Q: The target is a phosphoesterase with this sequence: MKWVIVSDNHRKRDILTDIVSVHDDADIFIHLGDSEFDYSDPELKPYIRVAGNCDYGHQFKSSTRIQMQHINAFVTHGHLYNVGRSRMKLAEVAAEANCNLAFYGHTHVKHIETVQGVVCINPGSIAQSRSEDTETYAVFTVEEENQMITYYNQNHEIVDKEIILL

The starting binder is a nanobody, numbered sequentially along its chain: EVQLVESGGGLVKPGGSLRLSCAASGFTIGSYYTAWFRQAPGKEREFVSAINADGGTHYVDSVKGRFTISRDNAKNSLYLQMNSLRAEDTAVYYCAALVFNPDEDIAKDYWGQGTLVTVSS

Modelled complex:
Amino acid sequence: MKWVIVSDNHRKRDILTDIVSVHDDADIFIHLGDSEFDYSDPELKPYIRVAGNCDYGHQFKSSTRIQMQHINAFVTHGHLYNVGRSRMKLAEVAAEANCNLAFYGHTHVKHIETVQGVVCINPGSIAQSRSEDTETYAVFTVEEENQMITYYNQNHEIVDKEIILL
Amino acid sequence: EVQLVESGGGLVKPGGSLRLSCAASGFTIGSYYTAWFRQAPGKEREFVSAINADGGTHYVDSVKGRFTISRDNAKNSLYLQMNSLRAEDTAVYYCAALVFNPDEDIAKDYWGQGTLVTVSS
Repeated sequence: MKWVIVSDNHRKRDILTDIVSVHDDADIFIHLGDSEFDYSDPELKPYIRVAGNCDYGHQFKSSTRIQMQHINAFVTHGHLYNVGRSRMKLAEVAAEANCNLAFYGHTHVKHIETVQGVVCINPGSIAQSRSEDTETYAVFTVEEENQMITYYNQNHEIVDKEIILL
Repeated sequence: EVQLVESGGGLVKPGGSLRLSCAASGFTIGSYYTAWFRQAPGKEREFVSAINADGGTHYVDSVKGRFTISRDNAKNSLYLQMNSLRAEDTAVYYCAALVFNPDEDIAKDYWGQGTLVTVSS
């Protein structure tokens, strides 16, 4: 199982399409918001997508849940859950939705944190990193019981890997 | 109601071919991730092949060049053409789809009942 998670491209064109082409073996493509594109934009079409604080249109949902096999993930931009200060509220909402995994964006900082039994994962911003890290997106892989997050840069080179426990 | 129904399994000799079909109802197959998985006796279910929502195709390494996934949107069906079959391909084959339900804000996997493929002399 392979999921691709991208966030916060802020009108940057082509990178969303490039990511789909490079990871054409992925099961799911997820966009966590702040594309600043119309909902029906062709670059968003391959992605399960949620609204960030800069996205317009009623067709965007603020959050969604993805259930595939034993994985139950809460997907949101995070701007509604105070993720700039802590992941506490995000973890509470994810747990109430029976998720032990939550993907969020908004902060533009790649990050993995377990809060109250929920693994909260930020892929970073593919356009505008707000940390010492470069611009990134994340790939989530599951092989039997082994779960991993791999971070890639804009040139599709691996910059970090972490084993996660669900 | 989302349903997936597999057919086309059977007994085949090594080196033979089979074509599996999966009839979908309750959703439009061409709009969603769709896949084949298989489960050999006493083993965990494993990925075989998929078509993602944008039409990209993927294969596990052990079947590349032997298996071809396709779909027919007019028939709302997914297919797996299996060539050069080996004893290790013996399994129950499952059709799966990841379907978004906007009323519940969930993308959820749906599975068929499976079709048995036996590769034996």

A: Every structure and outcome here is computed by a structure prediction model, and none comes from a binding measurement.

Q: What does D109Y do in the binder's CDR3 loop?

A: It is disfavored by the calculation. Binder D109 rests against target M68, pairs its backbone with that of Q67 and hydrogen-bonds to the backbone of Q69. The tyrosine variant cannot be placed reliably on the target, so it is only an inference that the ring is too bulky here.

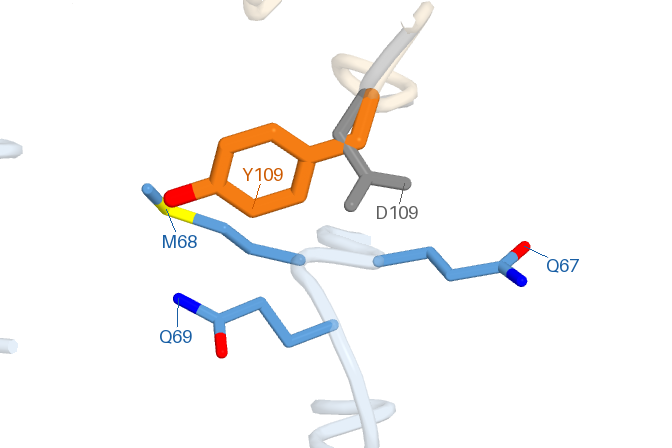
D109Y is overlaid on the baseline pose near target Q67, M68 and Q69, with the old side chain gray, the new one orange and target residues blue. These views use one predicted model apiece and draw its polar contacts as dashes; only those that persist from model to model count as bonds in the text.

Q: What about D105G, in the same loop?

A: The predicted effect is negative. Binder D105 forms a salt bridge with target K61, while its backbone hydrogen-bonds to T64 and R65. With glycine, no dependable binding geometry emerges. Removing the side chain may cost a polar contact and loosen the backbone too.

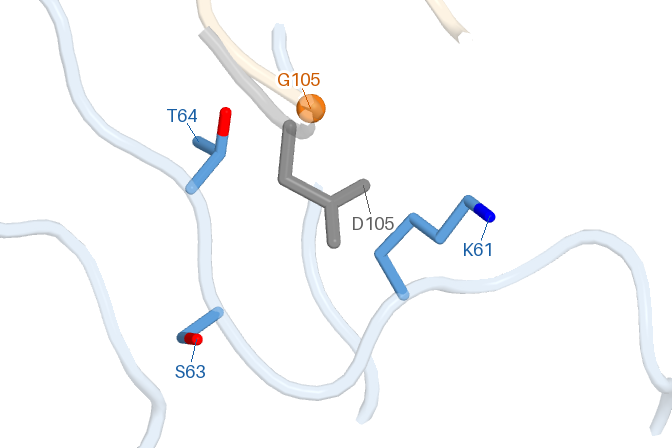
D105G is overlaid on the baseline pose beside target K61, S63 and T64.

Q: And D105Q, which puts an amide there?

A: This also underperforms the starting design in silico. Glutamine is polar, but it lacks the charge for the salt bridge to target K61 and is one carbon longer than aspartate. Its reach may be a poor match for the site, though the modelled complex is too uncertain to show that.

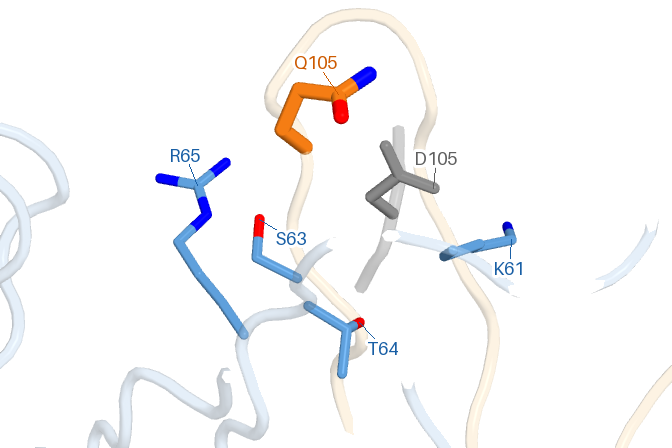
D105Q is shown with target K61, S63, T64 and R65.

Q: How does H58E fare in CDR2?

A: It is predicted to be harmful. Binder H58 lies against target D24 and D25 and hydrogen-bonds to the backbone of D24. The variant has no trustworthy placement, but repulsion between glutamate and these acidic residues is a plausible cause.

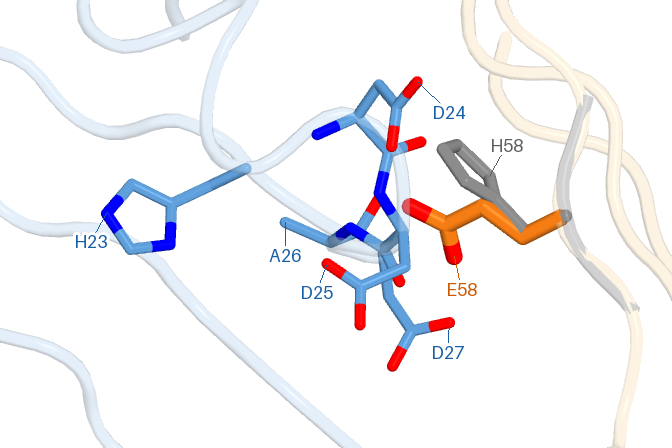
H58E is overlaid on the baseline pose alongside target residues H23 to D27.

Q: What happens with G56T+H58K, which brings a positive charge to that spot?

A: The pair is disfavored, so the starting design remains the baseline. Binder G56 has no persistent target contact beforehand, and the variant's contacts cannot be read with confidence. Lysine might seem suited to target D24 and D25, yet it may not reproduce the fit of the histidine ring. Threonine could also strain the loop, and the two effects cannot be separated.

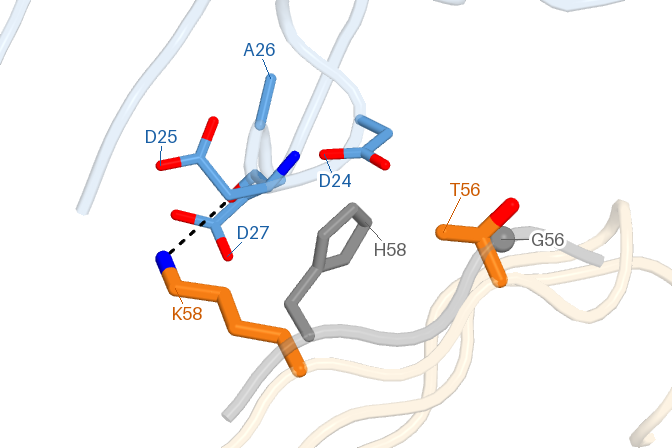
G56T+H58K is shown with target D24, D25, A26 and D27.

Q: Back in CDR3, what is the effect of F100Y+D105N?

A: It is strongly favored by the calculation and becomes the baseline. Binder N105 gives up the salt bridge to target K61 but keeps the backbone pairing with R65. It now hydrogen-bonds to the backbone of target S63 and both bonds to and nestles against T64. At binder position 100, phenylalanine only grazes target T64, and tyrosine only grazes K61 and T64.

The contacts suggest that a short, neutral amide suits this target strand. Since the substitutions arrive together, however, neither can be given the credit alone.

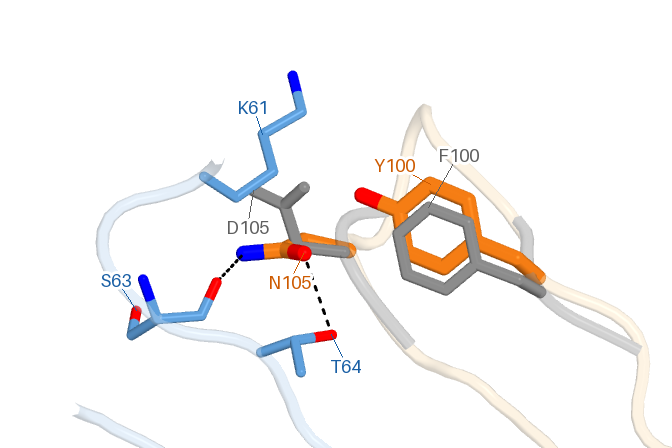
F100Y+D105N is shown with target K61, S63 and T64.

Q: From that baseline, what does N105G do?

A: Its predicted effect is strongly negative. Glycine has no side chain to engage target S63 and T64, and the binder no longer settles into a reliable position, even with Y100 present. The baseline thus appears to depend on N105, although this does not reveal what Y100 adds.

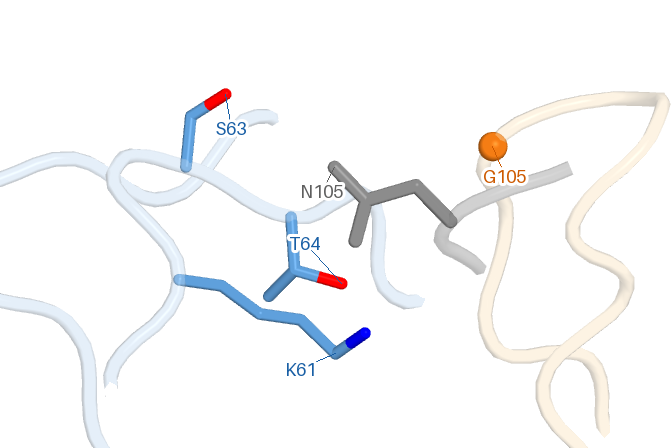
N105G is shown beside target K61, S63 and T64.

Q: How does D109I compare with the baseline?

A: It underperforms by a wide margin in silico. In the baseline, binder D109 still contacts target Q67, M68 and Q69, whereas the isoleucine variant yields no credible arrangement. A hydrophobic residue is a reasonable neighbor for methionine, but isoleucine branches right next to the backbone, and that shape may fit poorly.

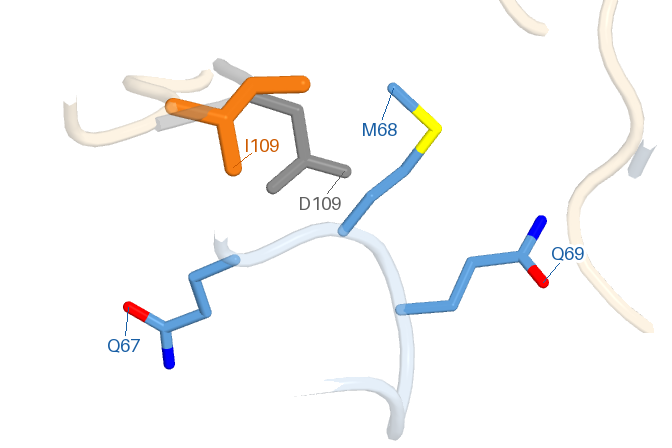
D109I is shown with target Q67, M68 and Q69.

Q: What about I106Y+K108L?

A: Together they are predicted to be very harmful. Binder I106 leans on target R65 and binder K108 on Q67, flanking binder A107, whose backbone pairs with that strand. The variant's docking is unresolved. Adding a large ring and removing a charge may disturb the pairing, but neither substitution can be singled out.

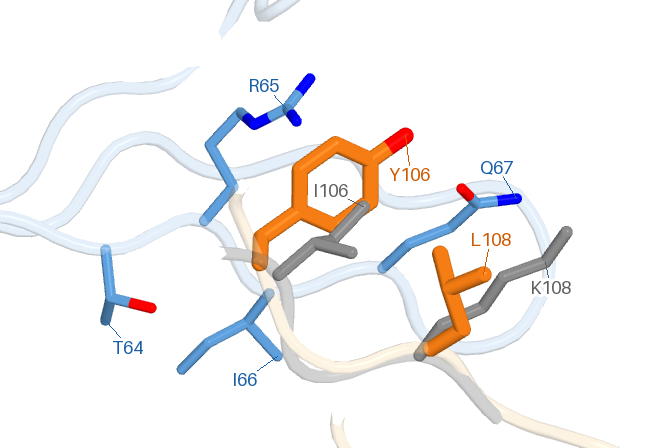
I106Y+K108L is overlaid on the baseline pose along target T64, R65, I66 and Q67.

Q: In CDR1, what comes of Y33G?

A: The calculation disfavors it heavily. Binder Y33 lies against target D27 and hydrogen-bonds to it, while glycine makes no lasting contact with the target. The tyrosine probably supplies both reach and a polar tip for the aspartate.

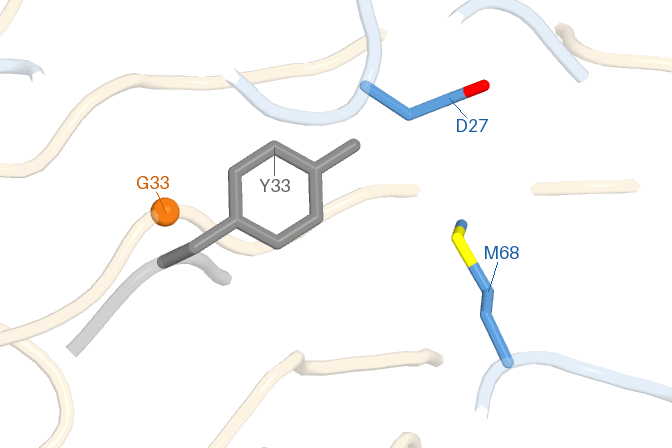
Y33G is shown with target D27 and M68.

Q: What does D109L do?

A: It outperforms the baseline in silico and is carried forward. Binder L109 keeps the contact with target M68 but loses the hydrogen bonds to Q67 and Q69, and binder K108 comes away from Q67. Meanwhile, in CDR2, N52 gains hydrogen bonds to the backbone of target D24 and A26, and binder D54 meets target V20.

Leucine may sit against the methionine in a way that lets the binder settle differently. Because isoleucine and tyrosine are both disfavored here, shape seems to matter more than hydrophobicity alone.

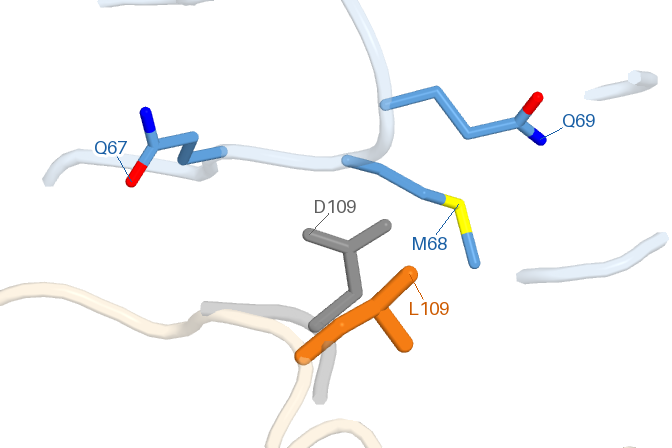
D109L is shown next to target Q67, M68 and Q69.

Q: With that leucine in place, how does D54G fare in CDR2?

A: The predicted effect is positive, making this the new baseline. Binder D54 presses against target V20 and P46, whereas glycine only brushes V20, F29 and P46. No substantial new contact accounts for the gain. It may come from taking a charge away from a nonpolar patch, or from letting the loop turn more easily.

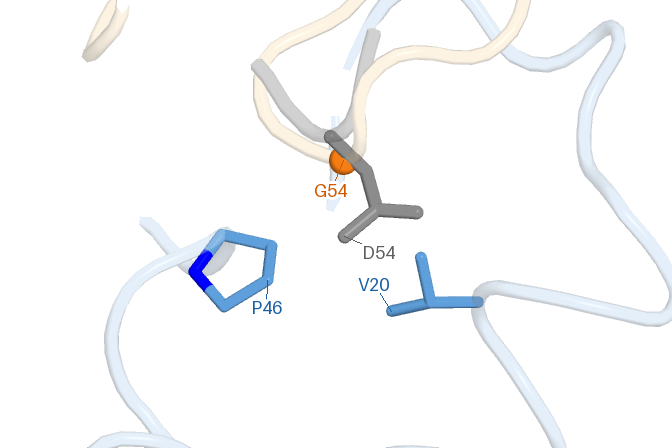
D54G is shown with target V20 and P46.

Q: What does Y33G do on this baseline?

A: It is again predicted to be harmful, though less severely. Here binder Y33 rests on target D27 and M68 without the hydrogen bond, and glycine keeps neither contact. Binder H58 also loses its packing against target D27. Binder Y32 picks up target I48 and binder K108 returns to Q67, but these apparently cannot replace the ring.

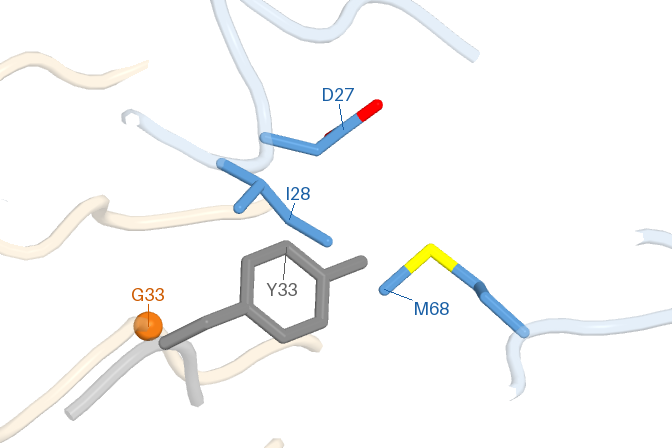
Y33G is shown with target D27, I28 and M68.

Q: And G56N, in CDR2?

A: It is disfavored by the calculation. Binder G56 only skims target D24, while asparagine lies against it and hydrogen-bonds to the backbone of V20. Hydrogen bonds also appear between binder Y33 and target D27 and between the backbones of binder L109 and target Q67, while binder H58 stops packing against D27. The contacts do not readily explain the result, though the loop may need the flexibility of glycine.

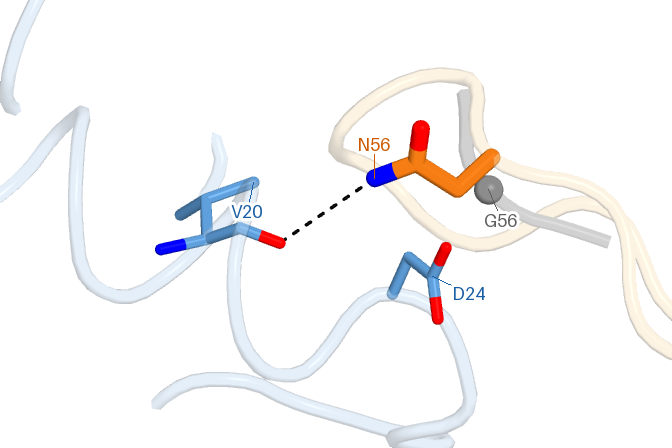
G56N is shown with target V20 and D24.

Q: What is the effect of I106L in CDR3?

A: It is predicted to be harmless but brings no clear gain, so the baseline keeps isoleucine. Binder I106 contacts target R65 and Q67, and leucine contacts R65 and I66. Either aliphatic side chain seems able to cover this part of the strand.

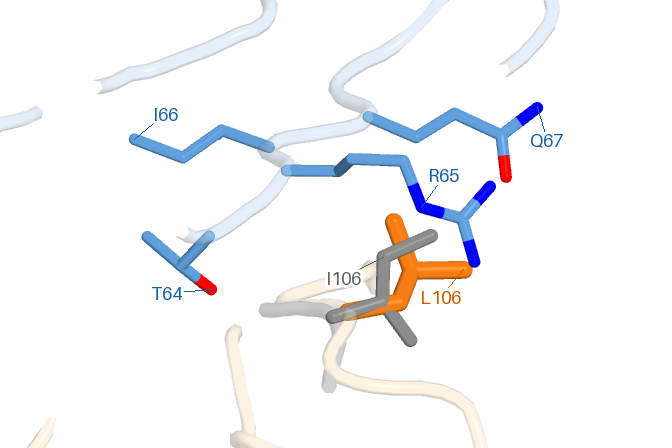
I106L is shown with target T64, R65, I66 and Q67.

Q: Which design comes out best overall?

A: The one carrying D54G+F100Y+D105N+D109L, which far outperforms the start in silico and has a confidently predicted interface. Its sequence is: EVQLVESGGGLVKPGGSLRLSCAASGFTIGSYYTAWFRQAPGKEREFVSAINAGGGTHYVDSVKGRFTISRDNAKNSLYLQMNSLRAEDTAVYYCAALVYNPDENIAKLYWGQGTLVTVSS

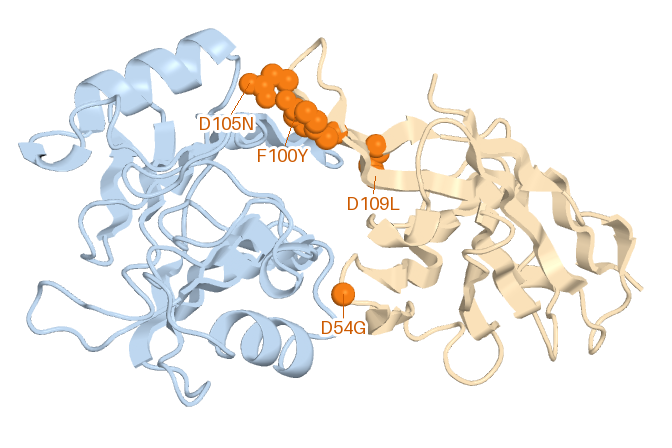
The whole final complex is shown with the target pale blue, the binder pale orange and the side chains that differ from the start as orange spheres.

Q: What does this target want from a binder?

A: The predictions favor a CDR3 that runs along the target strand from T64 to M68, with binder N105 and A107 pairing backbone to backbone with it. Asparagine is preferred at 105, in the company of Y100, and its short amide reaches target S63 and T64. Position 106 accepts isoleucine or leucine against target R65. Leucine is favored at 109 against target M68, and binder L98 covers target I28.

Around the acidic target loop from D24 to D27, the predictions favor tyrosine at binder position 33 and histidine at 58, with N52 hydrogen-bonding to the target backbone. Glycine does better than aspartate at 54, near target V20 and P46, and better than asparagine at 56.

They argue against glycine at binder positions 33 and 105, glutamine at 105, glutamate at 58, and isoleucine or tyrosine at 109, as well as the pairs G56T+H58K and I106Y+K108L. Side-chain length and shape appear to count for a great deal, and extra hydrogen bonds alone do not ensure a better predicted design.